# Nanobody swaps against the glycine cleavage system H protein

This site on the bacterial glycine cleavage system H protein posed a problem of mixed chemistry. Aliphatic and aromatic side chains lay among acids and lysines, spread over helices, strands and loops. Covering such a surface buries nonpolar groups, which is favorable, but also strips water from polar ones, which then need partners.

Target sequence: MKFTKDHEWVEITGNEAFVGITAYAAEALGDVVFVEIPDVGKTLKKGDSFAVVESVKAASDVYAPVSGEVIEANTDLSGAPETINAVPEAGGWIAKIKLSDVSELDALMDRAAYEDYLSTL

Starting nanobody (VHH, 118 residues): ELQLVESGGGLVQAGGSLTVSCAASGRGLVIILFGWSRQAPGKERELVAVISYPGQTTYADTVKGRFTISRDNAKNTLYLQMNSLKPEDTAMYYCAARILFRADVTYWGQGTQVTVSG

Co-folded model of the target and the binder:
């Protein structure tokens, strides 16, 4: 599992990746009450808004950590958005992406580097 | 879009106290780092104080023990209580924030002037 400074995680298998938000982000959001998942077939560039996570505090845009096409979206989040809080880095995945630029993976942090980054916050 | 508006600046005598505040508004308002920086004429902007989402605080050495940062998450408002003010504290005070999912982007207010007369 790889991480961004924006508190997204990426789980890579071949040229595909699952994407979600980290436990740190889920805790900062508070109780999630709504998730706007992306449409399957949507083409994303790194930095595009691709999902919205709404908590009791606010609605927050989530930005694509990598470029590619959305090939699957987690429809369970529509009926059970609290899954983001319960299992943010497992069942709380938001989208599966077919990668269009694998070189973008080189900038991602492993878990040890991400935990070091969190300690500087 | 996140907007930050500072208020509470003014003229104060050395040894006096002043509270400045920063109101945050806009969409996607989960602020993970909230802070104050200041810029005196002819000098670089310097960090004064930062408060994180869990409430951990960090202060510049020049203000430790005199300044207190706090935040009200329900109102999305940041405060800086400034005590024992010195002429060297004279500066434009800027509010700064980083939001969740845009952690490498710093949003700035337009500033509020604090002037400390000796």
């Amino acid at each position: 599992m790889k991480f961004t400074k924006d508190h997204e995680w990426v789980e890579i298998t071949g040229n595909e990746a699952f994407v979600g938000i980290t436990a740190y982000a889920a805790e900062a959001l508070g109780d999630v009450v709504f998730v706007e998942i992306p449409d399957v077939g949507k083409t994303l560039k790194k930095g595009d808004s691709f999902a919205v996570v709404e908590s009791v505090k606010a609605a927050s845009d989530v930005y694509a950590p990598v470029s590619g096409e959305v090939i699957e979206a987690n429809t369970d989040l529509s009926g059970a958005p609290e899954t983001i809080n319960a299992v943010p880095e497992a069942g709380g995945w938001i989208a599966k992406i077919k990668l269009s630029d694998v070189s973008e993976l080189d900038a991602l942090m492993d878990r040890a580097a991400y935990e070091d980054y969190l300690s500087t916050l | 879009e996140l907007q930050l508006v500072e208020s509470g600046g003014g003229l104060v005598q050395a040894g006096g106290s002043l509270t400045v505040s920063c109101a945050a508004s806009g969409r996607g308002l989960v602020i993970i780092l909230f802070g104050w920086s200041r810029q005196a004429p002819g000098k670089e902007r310097e960090l004064v104080a930062v408060i994180s989402y869990p409430g951990q605080t960090t202060y510049a050495d020049t203000v430790k023990g005199r300044f207190t940062i706090s935040r009200d998450n329900a109102k999305n408002t940041l405060y800086l209580q400034m005590n024992s003010l010195k002429p060297e504290d004279t500066a434009m005070y800027y509010c700064a924030a980083r939001i969740l999912f845009r952690a490498d982007v710093t949003y700035w207010g337009q500033g509020t002037q604090v002037t400390v007369s000796g």

All structures and binding outcomes here were computed, and none was measured. Numbering is sequential along each chain and follows no antibody scheme. Each mutant was made from the running best and compared with it, beginning with the starting nanobody, which had no reliable placement on the target.

## CDR1 and CDR3

Swapping binder Arg27 to His in CDR1 and Phe101 to Lys in CDR3 was predicted to be deleterious. Neither parent nor mutant could be placed with confidence, so contacts offered no explanation.

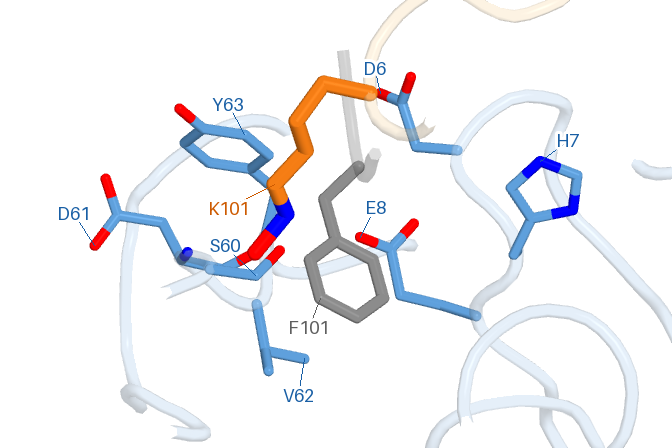
Binder Phe101 (gray) to Lys (orange), with target residues including Asp6, Glu8 and Tyr63 in blue. The close-ups each come from a single predicted structure, whose polar contacts are dashed; the text goes by what most predictions agree on, which may be fewer bonds.

Binder Phe101 to Arg, made alone, gave a predicted loss. The binding mode stayed uncertain, though the result suggested that a positive charge was a poor substitute for the ring.

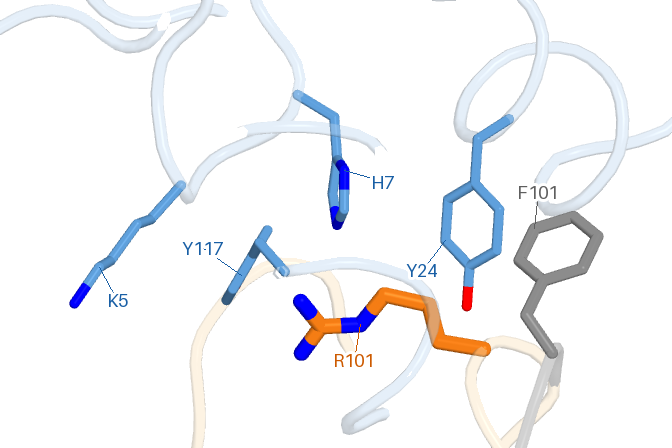
Binder Phe101 to Arg with target Lys5, His7, Tyr24 and Tyr117, the old binder overlaid on the new pose.

Changing binder Gly28 to Arg in CDR1 was expected to enhance affinity. The nanobody now took a defined position, with Arg28 hydrogen bonding to the backbone of target Val56 and Lys57 and resting against Lys57 and Ala58. Arginine's long reach and hydrogen-bond donors probably suited the carbonyls of this target loop. The mutant became the running best.

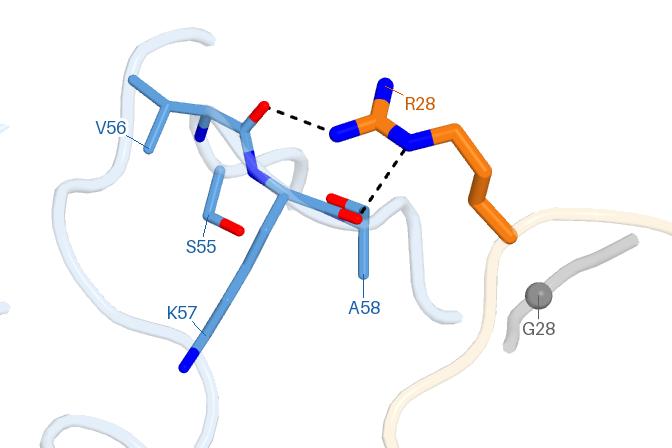
Binder Gly28 to Arg with target Ser55 through Ala58, the old binder overlaid on the new pose.

A predicted loss followed from binder Arg28 to Pro with Ile32 to Val, both in CDR1. Arg28 had held the target loop and Ile32 had touched target Tyr24, but the mutant had no dependable pose. Proline cannot donate hydrogen bonds and valine is shorter than isoleucine, so either swap could have contributed.

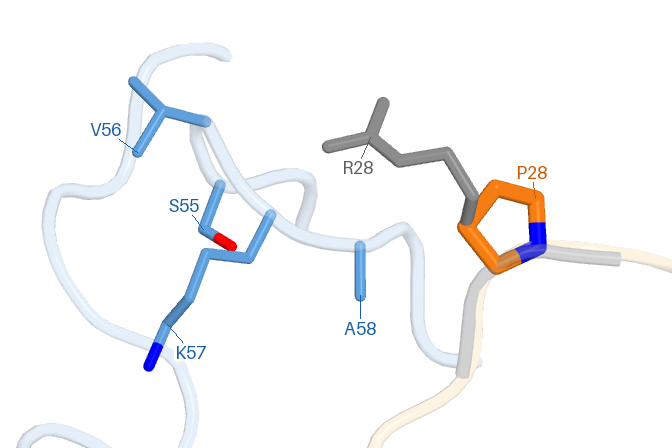
Binder Arg28 to Pro with target Ser55 through Ala58.

## The target helix around Ala28

Binder Leu100 to Trp in CDR3 was predicted to be strongly deleterious. Leucine had nestled against target Ala25 and Leu29, and with tryptophan the complex became uncertain. The indole was probably too bulky for that spot.

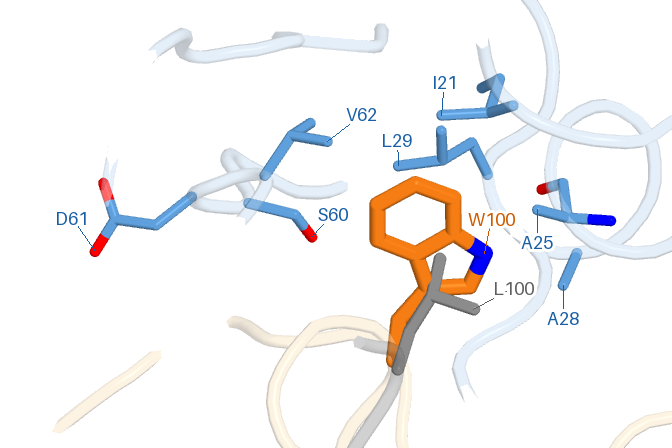
Binder Leu100 to Trp with target Ala25, Ala28 and Leu29, the mutant overlaid on the earlier pose.

In CDR2, binder Tyr53 to Ile was expected to reduce affinity. Tyrosine had lain against target Ala28 and hydrogen bonded to target Lys57, whereas the mutant lacked a clear binding mode. The missing hydroxyl or isoleucine's branching near the backbone may have been responsible.

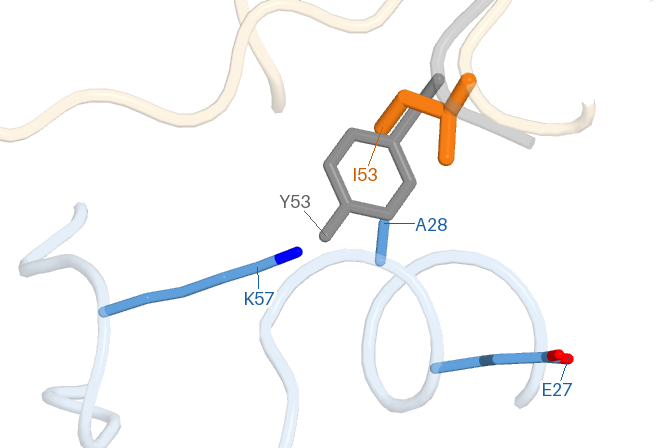
Binder Tyr53 to Ile with target Glu27, Ala28 and Lys57.

Replacing binder Val30 with Trp in CDR1 brought a predicted loss. Valine had fitted against target Ala28 and Leu29. No reliable placement survived the swap, which suggested crowding against the helix.

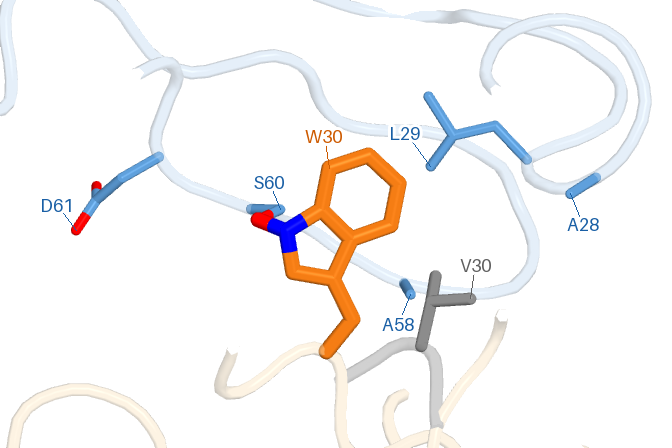
Binder Val30 to Trp with target Ala28, Leu29 and Ala58.

Binder Leu100 to Arg produced a large predicted loss. Leucine's contacts with target Ala25 and Leu29 gave way to an unresolved interface, plausibly because these nonpolar residues could not compensate a buried charge.

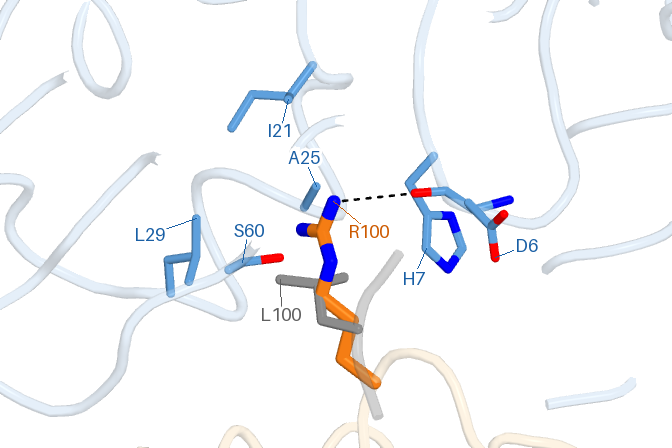
Binder Leu100 to Arg with target His7, Ile21, Ala25 and Leu29.

## CDR2 between the helix and the target's C-terminus

Binder Gln56 to Arg was predicted to be beneficial. Both side chains hydrogen bonded to the backbone of target Leu121, but arginine also lay against that residue. Its greater length, and perhaps its charge near the chain's end, may have helped. Although binder Arg28 lost its bond to target Val56, this mutant became the running best.

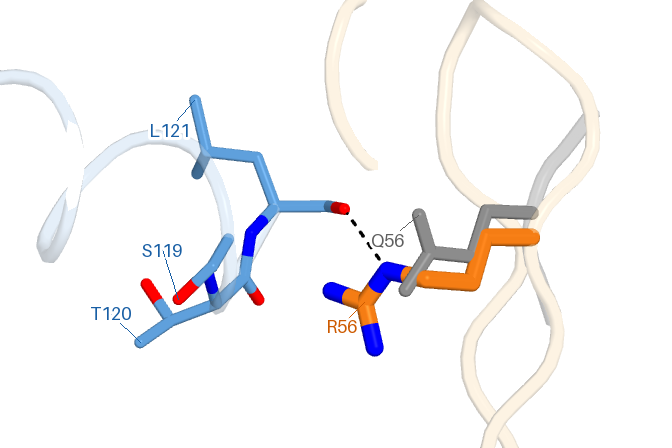
Binder Gln56 to Arg with target Ser119, Thr120 and Leu121.

Together, binder Tyr53 to Leu and Pro54 to Arg gave a predicted gain. Leu53 kept the contact with target Ala28 but gave up tyrosine's hydrogen bond, which in this parent went to the backbone of target Glu27. Pro54 had only grazed target Tyr24, while Arg54 leaned on it and formed a salt bridge with Glu27. Binder Ile32 also reached target Leu121, and binder Arg56 lost its bond there. The credit could not be divided, and both swaps were carried forward.

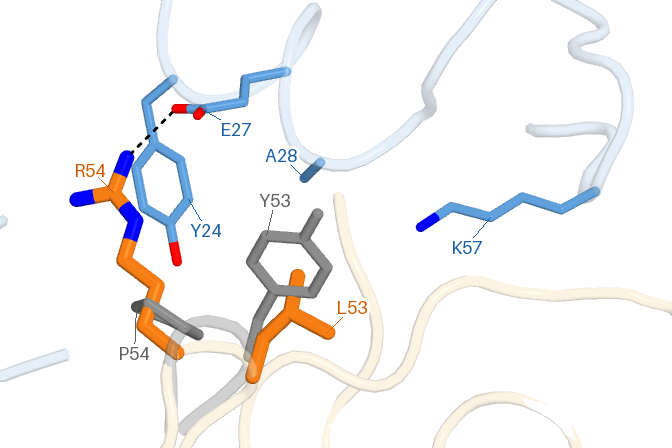
Binder Tyr53 to Leu and Pro54 to Arg with target Tyr24, Glu27, Ala28 and Lys57.

## CDR3 and the target strands

Binder Phe101 to Ser with Arg102 to Gly was expected to reduce affinity. The phenyl ring had sat among target Ile21, Ala25, Leu29, Ser60, Val62 and Tyr63. Serine retained only Tyr63 and added a hydrogen bond to the backbone of target Asp61. Gly102 exchanged arginine's contact with Tyr63 for a backbone bond to target Asp6, and binder Arg28 and Arg56 lost contacts too. The new polar bonds apparently did not repay these losses.

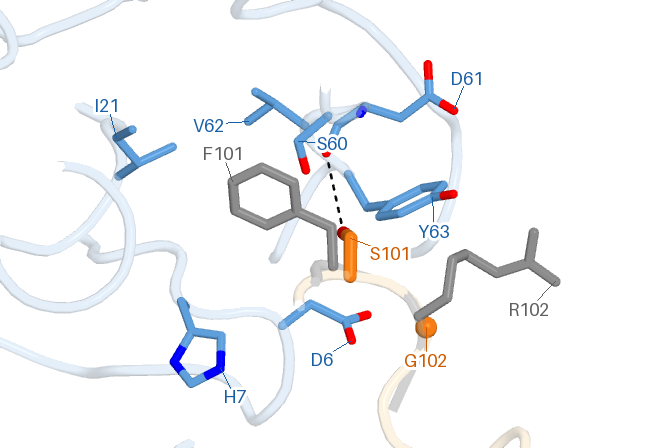
Binder Phe101 to Ser and Arg102 to Gly with target Asp6, Asp61 and Tyr63.

A large predicted loss came with binder Arg56 to Leu plus Phe101 to Leu. In CDR2, Leu56 could not keep arginine's hydrogen bond, by now to the backbone of target Ser119, and merely brushed the C-terminal residues. Leu101 touched only target His7 and Ser60, suggesting that it filled the ring's pocket poorly. Binder Arg54 also left target Tyr24 and Glu27 for the backbone of Leu121.

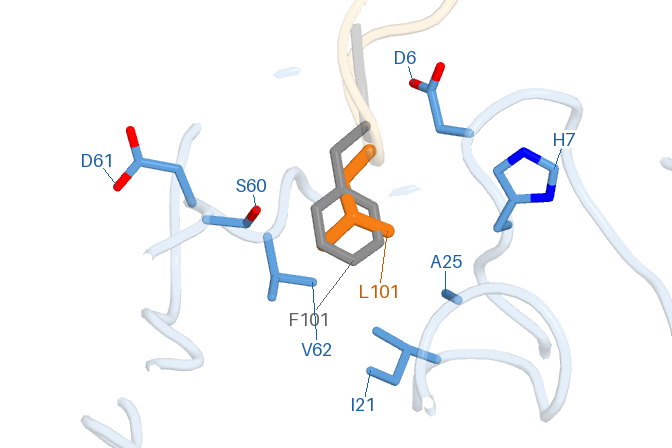
Binder Phe101 to Leu with target His7, Ile21, Ser60 and Val62.

Pairing binder Arg56 to Leu with Phe101 to Tyr was predicted to be strongly deleterious. Leu56 made no lasting contact, and Tyr101 lay against target Asp6 and Tyr63, perhaps because its hydroxyl did not suit the nonpolar pocket. Both Leu56 mutants fared worse than the Ser101 mutant, hinting that removing Arg56 was costly, although that swap was never made alone.

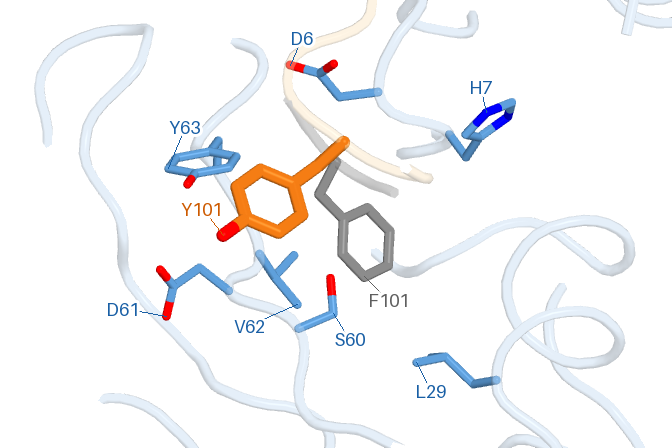
Binder Phe101 to Tyr with target Asp6, Leu29, Val62 and Tyr63.

## CDR1 along target Glu54 to Asp61

Binder Arg28 to Trp with Ala103 to Asp was expected to reduce affinity sharply. Trp28 preserved the contacts with target Lys57 and Ala58 and a main-chain bond to Ala59. It lost arginine's salt bridge with target Glu54 and its bonds to the Val56 and Lys57 backbone. In CDR3, Asp103 kept alanine's contacts with target Lys5 and Asp6 and added a hydrogen bond to Tyr117. The lost bonds, the acid placed near Asp6, or both could have been at fault.

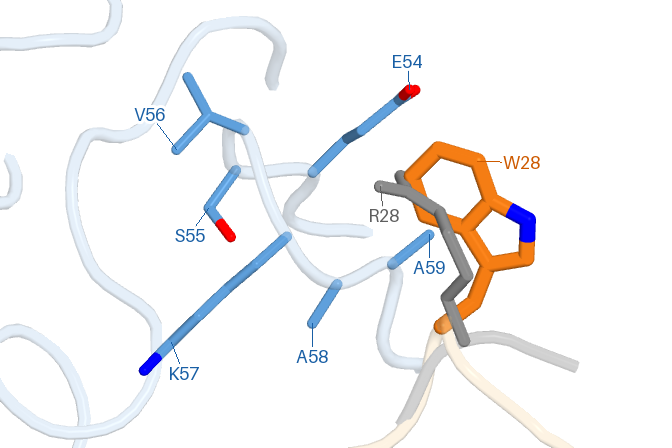
Binder Arg28 to Trp with target Glu54 through Ala59.

For binder Arg27 to Phe, the prediction was a loss. Arginine had formed a salt bridge with target Asp61, whereas phenylalanine found no stable partner, and neighboring Arg28 lost its bond to target Lys57. A positive charge seemed the better match for this edge of the site.

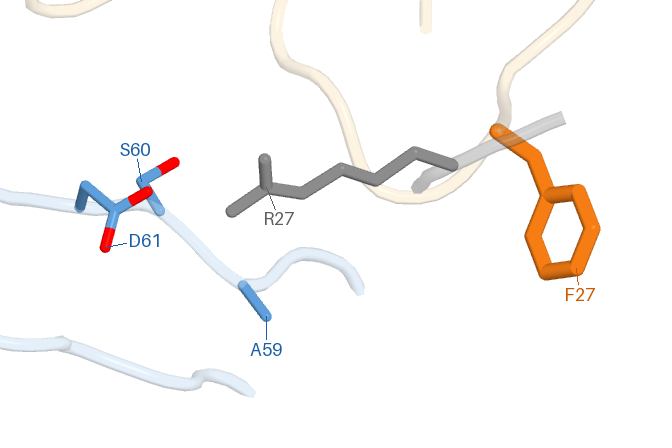
Binder Arg27 to Phe with target Ala59, Ser60 and Asp61.

## CDR3 beside target Asp6

Binder Phe101 to Lys, this time alone, was predicted to be deleterious. Lysine formed a salt bridge with target Glu8, bonded to the Asp6 backbone and touched Asp6 and Tyr63, but it abandoned the rest of the ring's pocket. Filling that space appeared to be worth more than the new charge pair.

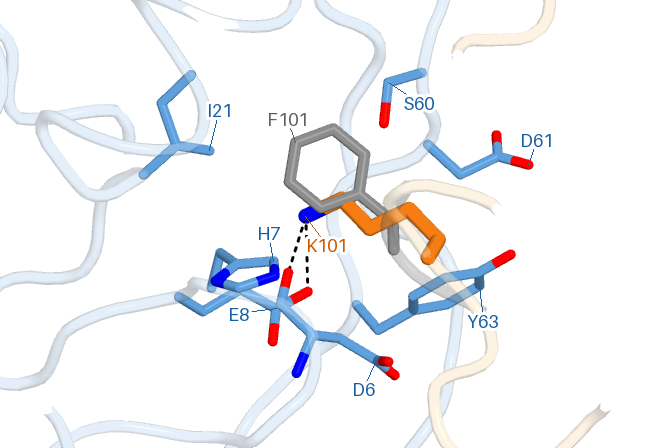
Binder Phe101 to Lys with target Asp6, Glu8, Ile21 and Tyr63.

Combining binder Leu100 to Ile with Ala103 to Arg led to a large predicted loss. Ile100 still met target Ala25 but no longer Leu29, while Arg103 traded the contact with target Lys5 for a salt bridge with Asp6. Binder Ile32 came away from target Tyr24 and Leu121, and binder Arg28 lost its bond to target Lys57. The pair may have shifted how the whole nanobody sat.

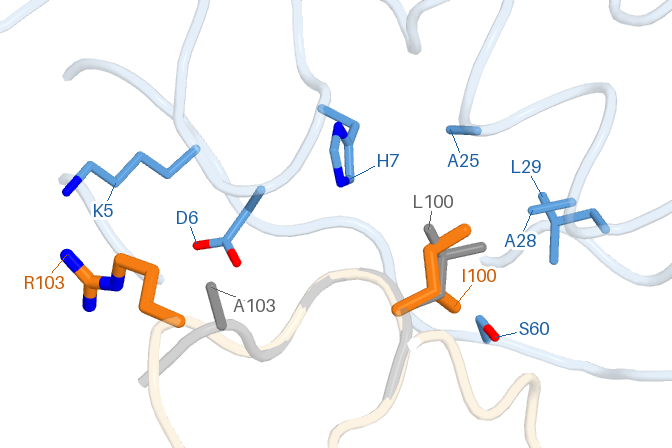
Binder Leu100 to Ile and Ala103 to Arg with target Lys5, Asp6, Ala25 and Leu29.

## The flanks of the target helix

Binder Val30 to Ile was predicted to be neutral. Isoleucine kept target Leu29 and exchanged Ala28 for Lys57 and Ala58, while binder Arg28 lost its salt bridge with target Glu54. These changes seemed to cancel, and the running best kept valine.

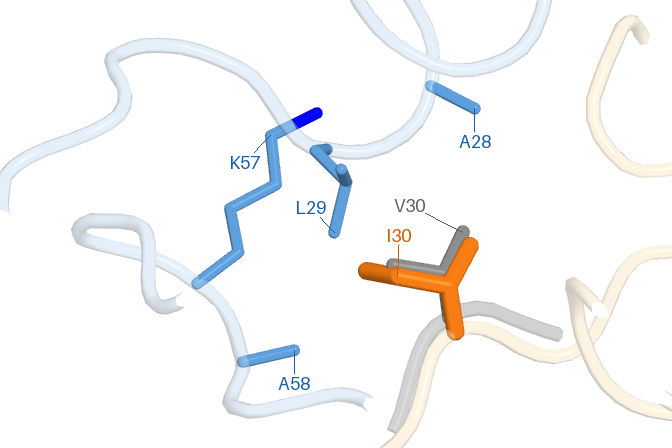
Binder Val30 to Ile with target Ala28, Leu29, Lys57 and Ala58.

Binder Arg54 to Gly in CDR2, with Arg98 to Glu in CDR3, was expected to enhance affinity. Contacts did not explain this: glycine gave up target Tyr24 and the salt bridge with Glu27, and position 98 made no persistent target contact before or after. Greater loop freedom or a lower positive charge might have helped. Both swaps entered the running best.

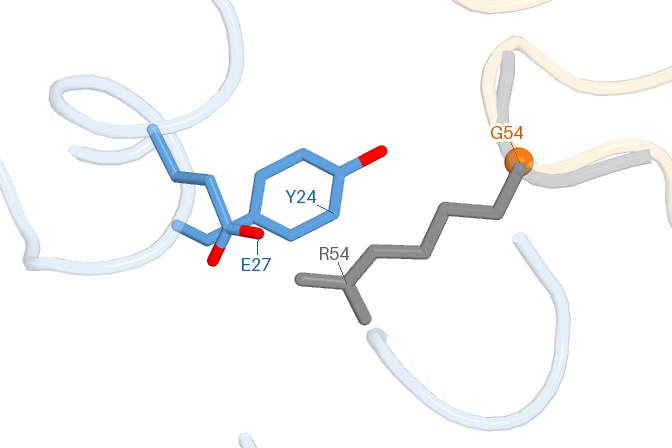
Binder Arg54 to Gly with target Tyr24 and Glu27.

## The whole interface

The overall best design carried Gly28 to Arg, Tyr53 to Leu, Pro54 to Gly, Gln56 to Arg and Arg98 to Glu. It showed a large predicted gain over the start and had a confidently modelled interface.

Final sequence: ELQLVESGGGLVQAGGSLTVSCAASGRRLVIILFGWSRQAPGKERELVAVISLGGRTTYADTVKGRFTISRDNAKNTLYLQMNSLKPEDTAMYYCAAEILFRADVTYWGQGTQVTVSG

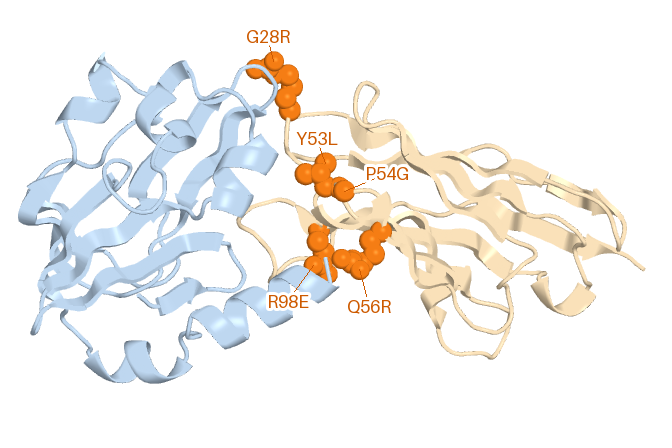
The final complex, with the target pale blue, the binder pale orange and side chains that differ from the start as orange spheres.

The predictions favored a closely fitted nonpolar center. Binder Phe101 filled the space between target Ile21, Ala25, Leu29 and the strand from Ser60 to Tyr63, with binder Leu100 beside it. Valine or isoleucine at binder position 30 and leucine at 53 met the helix, while binder Ile32, Leu33 and Ser52 gathered around target Leu121.

At the rim, they favored hydrogen bonds to the target backbone, from binder Arg28 to the Val56 loop and from binder Arg56 to Ser119 and Leu121. The main chain of binder Arg102 and Ala103 bonded to target Asp6. Arginine was also preferred at binder position 27, although its salt bridge was not among the final contacts. Gly54 and Glu98 were supported only as a pair.

The predictions disfavored tryptophan at binder positions 30 and 100, a positive charge at 100 or 101, and every mutant that replaced Phe101, Arg28 or Arg56. A new salt bridge was no reliable guide to a predicted gain, especially when it came at the expense of nonpolar packing.